Interviewer: A glutamine on one of the target's strands sits where two antibody tyrosines and a stretch of loop backbone meet. The target is a HypC/HybG/HupF family hydrogenase formation chaperone from Spartinivicinus, and the binder is an antibody Fv, numbered sequentially along each chain.

The target sequence is: MCLGIPAKIIAITDLANSLALAETAGVQRQVSVAMLTLKGKTIESLVGEWVLLHVGFAMALINQEEADRALDLLAQMDPDSQ

The starting antibody is: VH: QVQLQESGPGLVKPSETLSLTCTVSGGSISNAKAQWGWIRQPPGKGLEWIGSIYASGSTYYNPSLKSRVTISVDTSKNQFSLKMNSMTAADTAVYYCARAQIYIDKEKWGQVTPAIAYWGQGTLVTVSS VL: QSALTQPPSVSGAPGQRVAISCTGSSAFSLGDSAVHWYQQLPRTAPKLLIYGNSNRPSGVPDRFSGSQSGTSASLVITGLQPEDEADYFCQSRDSSVGARVFGTGTKVTVL

Predicted structure:
């Protein structure tokens, strides 16, 4: 099982180096999208898409249902969610 | 050099909507690493962040103002704008438009915190009948 | 509304050292995000002075320095000059609500 943090891509910050701005629960991070398979789409088309992050890398595109489930798991791990 | 200039009315009646525009020169509003923002300062008081927008369209608002604030970008005019509904005397302030640069904190897994590197000169908006 | 608390004023003679603290509240911890500092000269717009806790933009003298420990941030001015008389504001992010928050401001007076 691959443990990842769900994040929404909100901007492409460096097209040449495949860097994007991603957001999880209000926290923004710069991440690499170089590992994603785009199947002929441009990197710019990732804005608005959900990904799973692992150590600063987007490892997979996920759909909204997968993102919601991952966010629910993240919320259960937060000490303040009790 | 990037320069920012606020434009709009200096006087707004209570309950009316404030509409301000910031014109960006010396640089492109479509810069993917820039965050465009509005900050205000009541006379003799401190600074209050109103909201920000990335060129991609993602918006962020001060929770205390969110219900009455809209920020938008017009890339064809190299401008961004602020609309603030239901103005009251408490909203009298100098309004600044601004460009923030992304600061990336590698010690916190690439967390981004924008730093406001460019400020407009500010425009006084008075709310009075 | 979350706030970052600063002393209302500090003062020093020319050449002296002054320090300005910036502390969060119980609902807001400074350890969550980087702190930026702004200088505002009378009747002018603010200017970025320190970013990312301790980095100086080009053109800012090295007598300005910033630091952060987990509960507070500090701006230090050494070799205080008459032109340093201004208001100084810290800024950080309140991660609990996603808001950008400015400190209450500190007036530096040069005696």
């Amino acid at each position: 099982m691959c443990l990842g943090i769900p994040a929404k891509i909100i901007a492409i910050t460096d097209l040449a180096n495949s860097l994007a701005l991603a957001e999880t629960a209000g926290v923004q991070r710069q991440v690499s999208v170089a590992m994603l398979t785009l199947k002929g789409k441009t990197i710019e088309s990732l804005v608005g898409e959900w990904v799973l992050l692992h150590v600063g890398f987007a490892m997979a595109l996920i759909n909204q249902e997968e993102a919601d489930r991952a966010l629910d798991l993240l919320a259960q791990m937060d000490p303040d969610s009790q | 050099q990037v320069q920012l200039q606020e434009s709009g009315p200096g006087l707004v009646k209570p309950s009316e909507t404030l509409s301000l525009t910031c014109t960006v020169s010396g640089g492109s509003i479509s810069n993917a690493k820039a965050q465009w923002g509005w900050i205000r300062q009541p006379p003799g008081k401190g600074l209050e962040w109103i909201g920000s927008i990335y060129a991609s369209g993602s918006t962020y608002y001060n929770p205390s103002l969110k219900s009455r604030v809209t920020i938008s970008v017009d890339t064809s005019k190299n401008q961004f704008s602020l609309k603030m509904n239901s103005m009251t005397a408490a909203d009298t302030a100098v309004y600044y438009c601004a460009r923030a640069q992304i600061y990336i904190d590698k010690e916190k897994w690439g967390q981004v915190t924008p730093a406001i590197a460019y400020w407009g000169q500010g425009t006084l908006v008075t709310v009075s009948s | 509304q979350s706030a970052l608390t600063q002393p209302p004023s500090v003062s020093g003679a020319p050449g002296q050292r002054v320090a300005i603290s910036c502390t969060g509240s119980s609902a807001f911890s400074l350890g969550d995000s980087a702190v930026h500092w702004y200088q505002q000269l009378p009747r002018t717009a603010p200017k970025l002075l320190i970013y990312g806790n301790s980095n100086r933009p080009s053109g800012v003298p090295d007598r300005f320095s910033g630091s952060q420990s987990g509960t507070s941030a500090s701006l230090v001015i050494t070799g205080l000059q008459p032109e340093d008389e201004a208001d100084y504001f810290c800024q950080s992010r309140d991660s609990s609500v996603g808001a950008r928050v400015f400190g209450t401001g500190t007036k530096v007076t040069v005696l």

How should we read the results?

Designer: Every structure, and every gain, loss or lack of change, is computed rather than measured. Each step is compared with the reference, the best design so far.

Interviewer: The opening step is heavy-chain Tyr60Met. This CDR-H2 tyrosine hydrogen bonds to that glutamine, target Gln28, and to target Glu23, which it also lies against. What happens?

Designer: Predicted binding is reduced, and the model cannot place the variant reliably. Methionine has neither the ring nor the hydroxyl, so it probably serves this polar pair poorly.

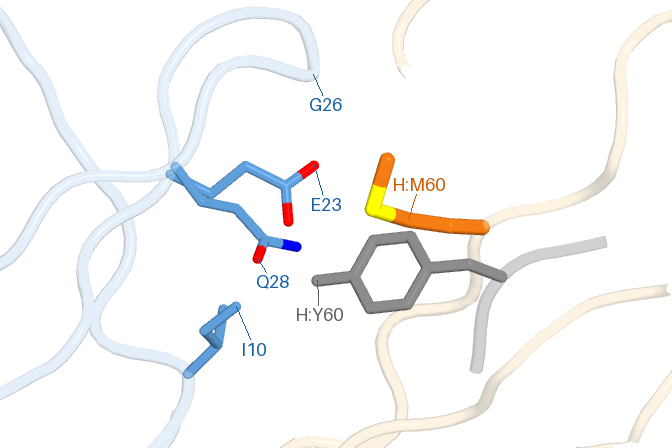
Heavy-chain Tyr60Met is shown near target Glu23 and Gln28, with the old side chain gray, the new one orange and target residues blue. Each close-up shows one of several predicted models, with close polar atoms joined by dashes; the discussion ignores those that don't recur across predictions.

Interviewer: What about heavy-chain Tyr54Phe/Lys108Leu? Tyr54 rests on target Ile10, Leu21 and Gln28 and hydrogen bonds to Gln28, while Lys108 grazes target Arg29.

Designer: The pair scores below the reference, with no dependable pose. A hydroxyl and a positive charge disappear together, so neither can take the blame alone.

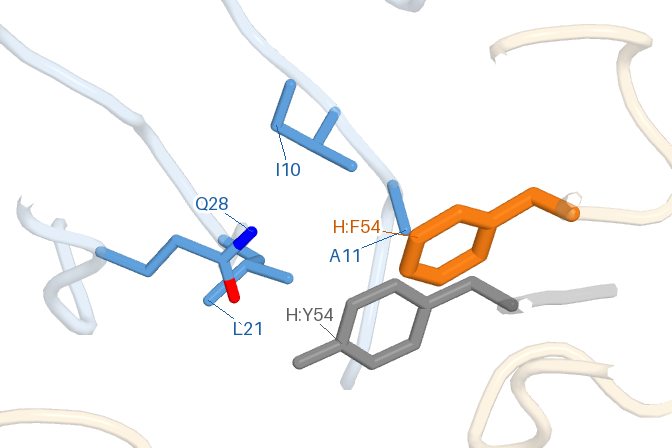
Heavy-chain Tyr54Phe is shown with target Ile10, Ala11, Leu21 and Gln28.

Interviewer: Next is heavy-chain Ala32Leu/Ile104Val. Ala32, in CDR-H1, only brushes target Ile12 and Thr13, and Ile104, in CDR-H3, leans on target Gln30.

Designer: Predicted affinity is higher, and this becomes the reference. Leu32 nestles against target Ile12, Glu44 and Val47 and forms a backbone-to-backbone hydrogen bond with Ile12, while Val104 keeps Gln30. Nearby, heavy-chain Lys33 shifts from target Thr13 to Ile12, and Tyr54 trades target Gln28 for Ala11. Leucine plausibly fills a largely hydrophobic patch that alanine cannot reach, though the two substitutions are not separated.

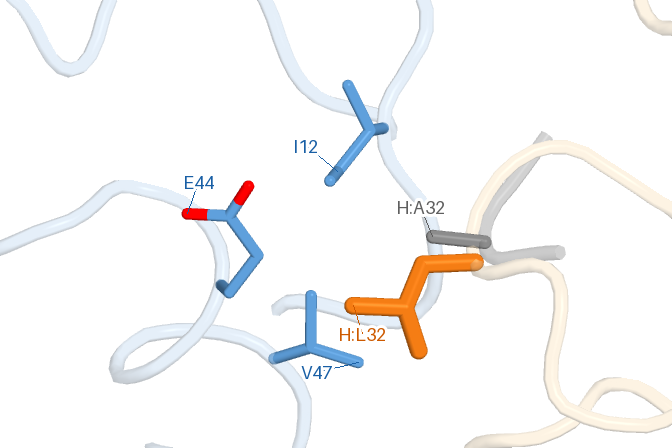
Heavy-chain Ala32Leu is shown with target Ile12, Glu44 and Val47, with the old binder laid onto the new pose.

Interviewer: And light-chain Gly98Arg, at a CDR-L3 position with no lasting target contact?

Designer: Predicted binding is essentially unchanged, so the reference stays. The arginine reaches target Gly26, but touching that loop apparently adds little.

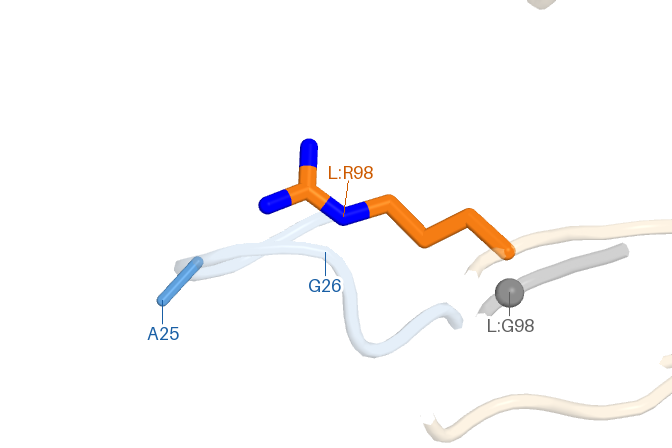
Light-chain Gly98Arg is shown beside target Ala25 and Gly26.

Interviewer: In CDR-H3, heavy-chain Gly110 pairs its backbone with that of target Gln30, and Val112 sits against target Leu21 and Arg29. How does Gly110Pro/Val112Asp fare?

Designer: It is far less likely to bind, by the model, and its pose is uncertain. Proline restricts the backbone and has no amide hydrogen to donate, while aspartate brings a charge beside a leucine. Either could disturb the loop's fit along this strand.

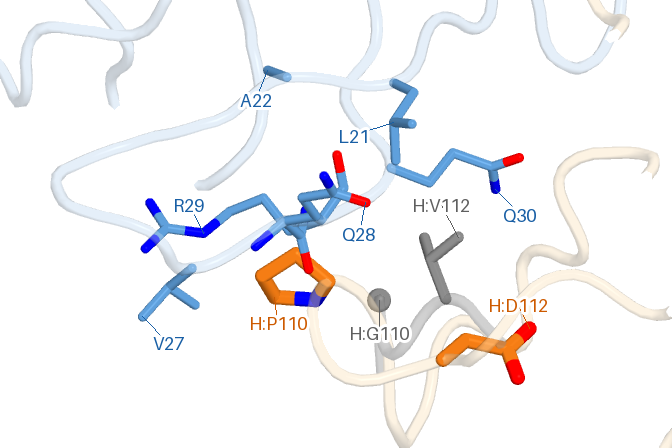
Heavy-chain Gly110Pro/Val112Asp is laid onto the earlier design's pose, near target Leu21, Gln28, Arg29 and Gln30.

Interviewer: Heavy-chain Lys33 now lies against target Ile12. What does Lys33Ser do?

Designer: The modelled interaction gets stronger, and serine is carried forward. It hydrogen bonds to the backbone of Ile12. A short polar side chain seems to suit this strand better than a long charged one.

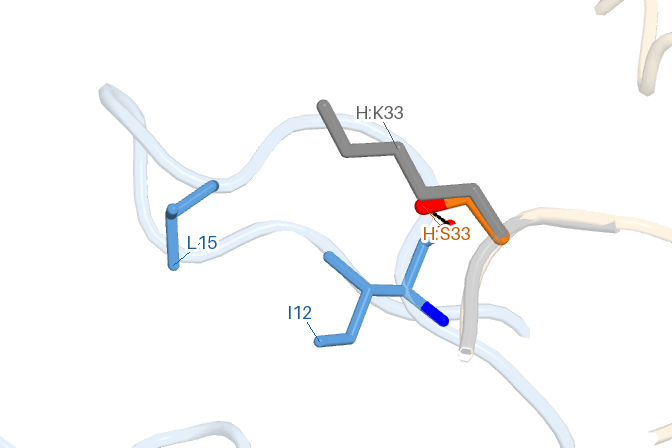
Heavy-chain Lys33Ser is shown with target Ile12 and Leu15.

Interviewer: Then comes heavy-chain Val104Tyr, where the valine touches target Thr13 and Gln30.

Designer: Predicted affinity is lower, so valine stays. Tyrosine contacts target Leu19 instead of those two, suggesting that the ring is too large for the valine's space.

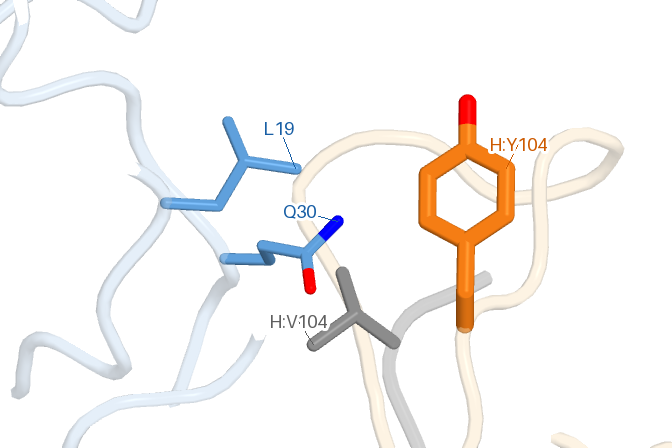
Heavy-chain Val104Tyr is shown with target Leu19 and Gln30, with the old binder laid onto the new pose.

Interviewer: Heavy-chain Ser56, in CDR-H2, touches target Ile10 and hydrogen bonds to its backbone. What about Ser56Pro?

Designer: That scores below the reference. Proline only skims target Ile10 and Ala11, and heavy-chain Leu32 loses its bond to target Ile12 and its contacts with Glu44 and Val47. Contacts appear at target Val27 and Gln28, but evidently do not compensate. The rigid residue may shift how the antibody sits.

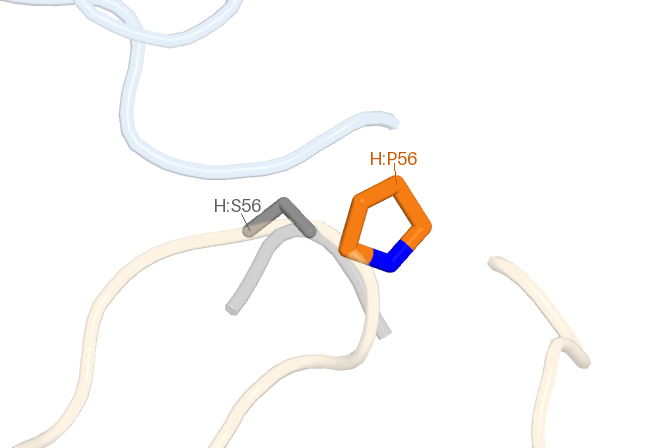
Heavy-chain Ser56Pro is shown with the old binder laid onto the new pose and no target residue close enough to draw.

Interviewer: What of heavy-chain Trp109Gly? That CDR-H3 tryptophan has no consistent contact with the target.

Designer: Predicted binding is improved, making this the reference. Glycine has no consistent contact either, so the contacts do not explain the gain. Extra freedom in the loop is one possibility.

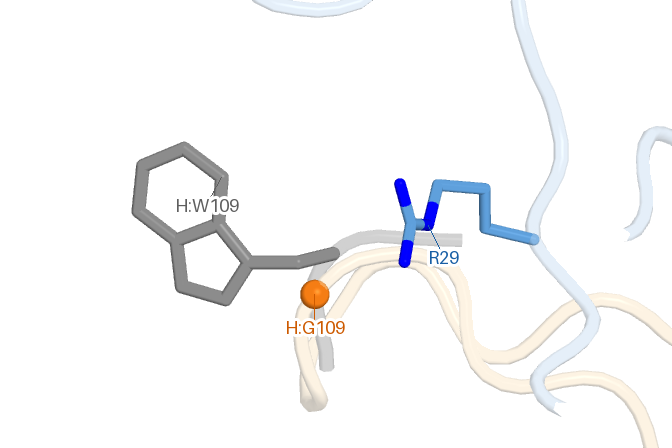
Heavy-chain Trp109Gly is shown near target Arg29.

Interviewer: Heavy-chain Ser33Ala replaces the serine that bonds to the backbone of target Ile12. What follows?

Designer: The modelled interaction gets much weaker. Alanine makes only glancing contact with target Ala11, Ile12 and Thr13, and neighboring Leu32 loses its own backbone bond to Ile12. CDR-H3 gains backbone bonds to target Gln28 and Arg29, without rescuing the design. The hydroxyl probably helps hold CDR-H1 against the strand.

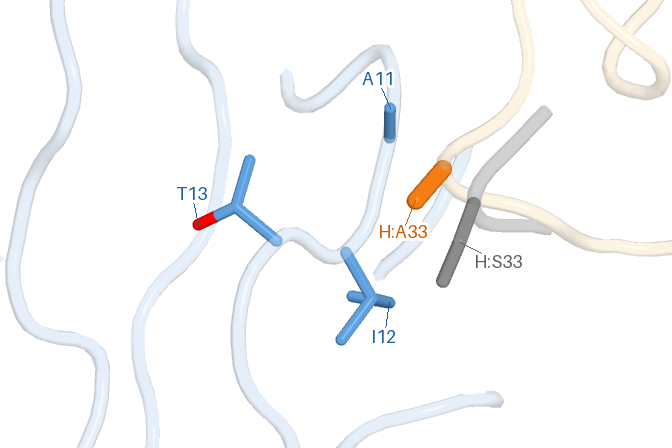
Heavy-chain Ser33Ala is shown with target Ala11, Ile12 and Thr13.

Interviewer: Light-chain Arg93 is at this point just within reach of target Gly26 and Gln28. Does Arg93Lys matter?

Designer: Predicted affinity is about level, and arginine stays. Lysine makes no sustained contact, and heavy-chain Val112 loses touch with target Arg29. These contacts seem to contribute little in this design.

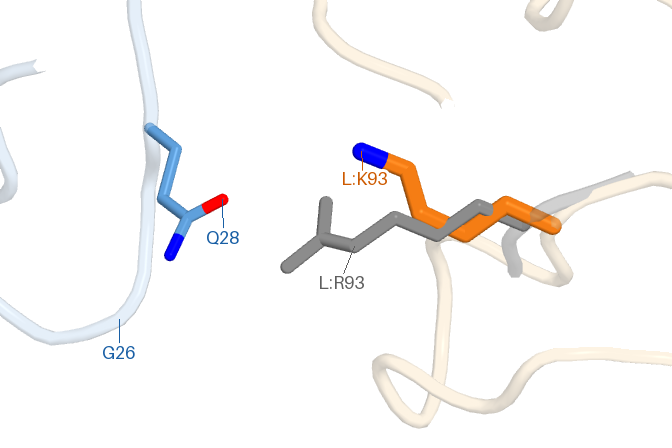
Light-chain Arg93Lys is shown near target Gly26 and Gln28.

Interviewer: Suppose heavy-chain Ser33Thr joins light-chain Arg93Lys, replacing both the serine bonded to target Ile12 and that lightly engaged arginine.

Designer: The pair scores about the same as the reference and is not kept. Lys93 again has no regular partner, and Thr33 rests against Ile12 without the serine's hydrogen bond. That bond is therefore not the whole story: threonine's extra packing may make up for it in a way alanine cannot.

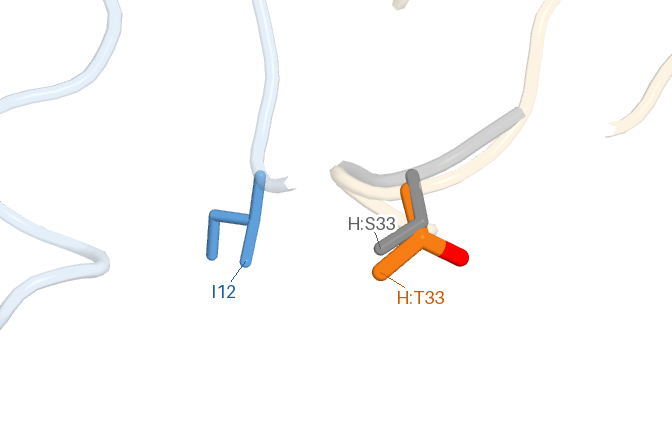
Heavy-chain Ser33Thr is shown beside target Ile12.

Interviewer: What about heavy-chain Val112Ala by itself, shortening the side chain that meets target Leu21 and Arg29?

Designer: Predicted binding holds steady, and the reference keeps valine. Ala112 loses that packing but pairs its backbone with target Gln28. Heavy-chain Lys108 gains a backbone bond to target Arg29, and light-chain Arg93 bonds to the backbone of target Gly26. These bonds may offset the missing bulk.

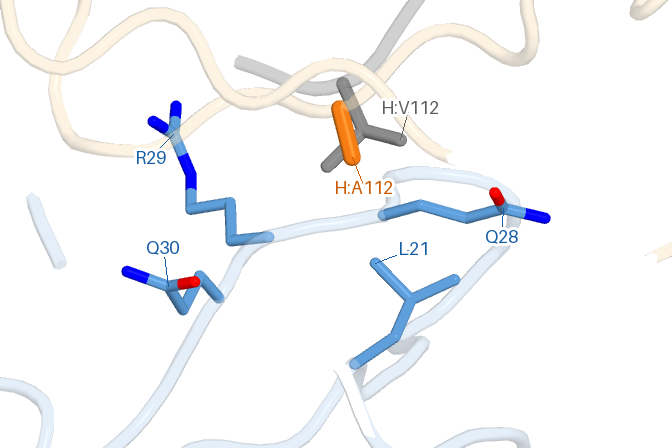
Heavy-chain Val112Ala is shown with target Leu21, Gln28, Arg29 and Gln30.

Interviewer: Now heavy-chain Leu32Pro/Tyr54Asn/Val104Ala. Leu32 bonds to target Ile12 and touches it, Glu44 and Val47. Tyr54 covers target Ile10, Ala11 and Leu21, and Val104 meets target Thr13 and Gln30.

Designer: Predicted affinity is far lower, and no trustworthy pose emerges. All three substitutions remove nonpolar bulk, and proline also constrains the backbone beside Ile12. Their individual shares cannot be told apart.

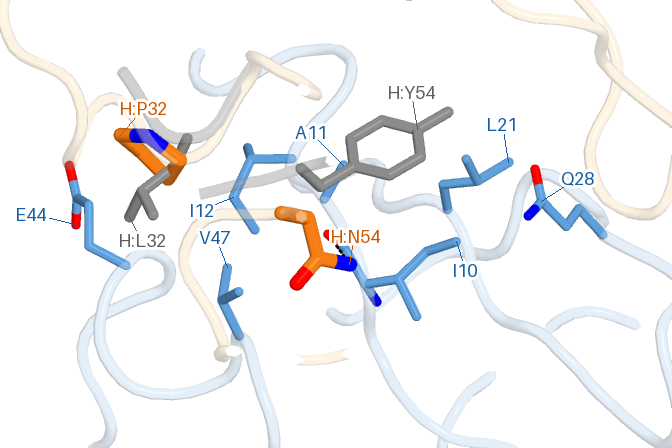
Heavy-chain Leu32Pro/Tyr54Asn is shown near target Ile10, Ile12, Leu21, Glu44 and Val47.

Interviewer: Heavy-chain Ile102, in CDR-H3, sits against target Thr13. How does Ile102Leu compare?

Designer: It is more likely to bind, by the model, and becomes the reference. Leucine keeps Thr13 and also reaches target Leu21. Further along the loop, the backbones of Lys108 and Gly109 bond to target Arg29, and that of Val112 to target Gln28. Moving the branch one carbon outward probably improves the hydrophobic fit and helps the loop settle.

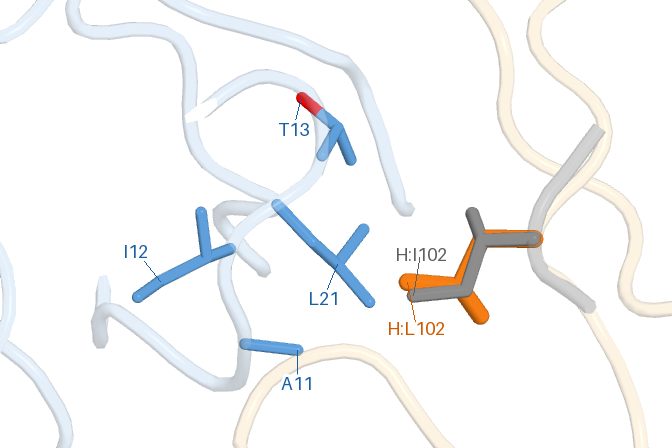
Heavy-chain Ile102Leu is shown with target Ala11, Ile12, Thr13 and Leu21.

Interviewer: And heavy-chain Ala34Val/Ser58Thr together with light-chain Gly98Arg? Ser58 touches target Ile10, while the other two have no stable target contact.

Designer: The combination scores above the reference and is kept. Arg98 touches target Gly26 and now forms a salt bridge with target Glu23. Val34 remains out of contact, Thr58 grazes target Lys8 and Ile10, and heavy-chain Ser56 loses its bond to the Ile10 backbone. The salt bridge is a plausible contributor, but Gly98Arg alone was neutral in an earlier design, so the credit stays with the group.

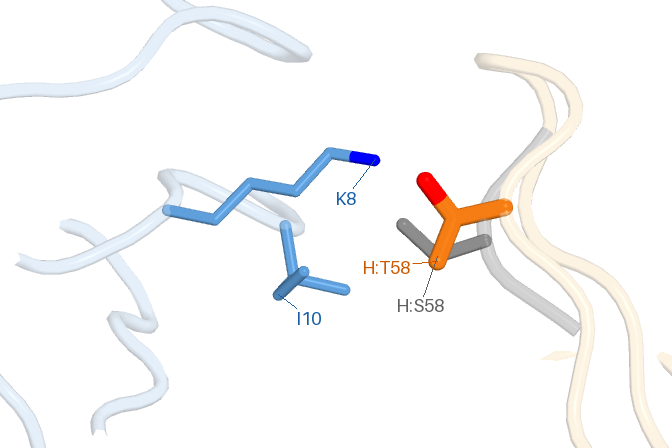
Heavy-chain Ser58Thr is shown with target Lys8 and Ile10.

Interviewer: Which design comes out best overall?

Designer: That one, with a confidently modelled interface and predicted binding far above the start. It carries heavy-chain Ala32Leu/Lys33Ser/Ala34Val/Ser58Thr/Ile102Leu/Ile104Val/Trp109Gly and light-chain Gly98Arg.

Its sequence is: VH: QVQLQESGPGLVKPSETLSLTCTVSGGSISNLSVQWGWIRQPPGKGLEWIGSIYASGTTYYNPSLKSRVTISVDTSKNQFSLKMNSMTAADTAVYYCARAQLYVDKEKGGQVTPAIAYWGQGTLVTVSS VL: QSALTQPPSVSGAPGQRVAISCTGSSAFSLGDSAVHWYQQLPRTAPKLLIYGNSNRPSGVPDRFSGSQSGTSASLVITGLQPEDEADYFCQSRDSSVRARVFGTGTKVTVL

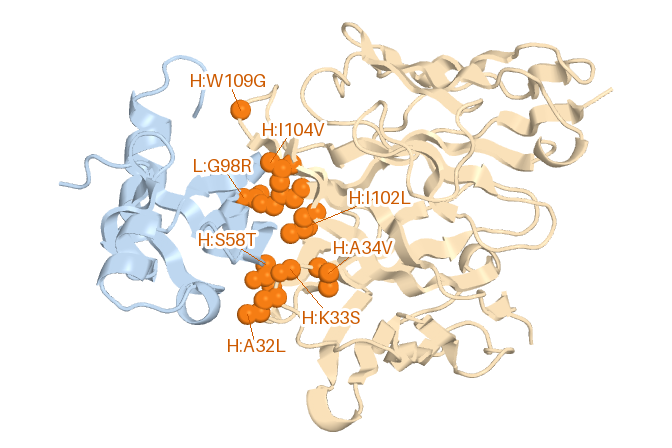
The whole final complex is shown with the target pale blue, the binder pale orange and the side chains that differ from the start as orange spheres.

Interviewer: So what does this target want from a binder?

Designer: The predictions favor backbone hydrogen bonds to its strands, supported by well-fitted hydrophobic side chains. Around target Ile12, that means leucine at heavy-chain 32, also reaching target Glu44 and Val47, and a small hydroxyl-bearing residue at 33. Around target Leu21, the best design uses heavy-chain Tyr54 and Leu102, with a compact valine at 104 against target Thr13 and Gln30. Heavy-chain Gly110 and Val112 pair their backbones with target Gln30 and Gln28; alanine is tolerated at 112, and glycine is preferred to tryptophan at 109.

Target Glu23 and Gln28 take hydrogen bonds from heavy-chain Tyr60. Light-chain Arg93 and Arg98 both form salt bridges with Glu23 in the best design, though neither is shown to matter alone.

The predictions argue against heavy-chain methionine at 60, alanine or lysine at 33, tyrosine at 104 and proline at 56. They also disfavor the combinations that put proline at heavy-chain 32 or 110, where the backbone itself grips the target.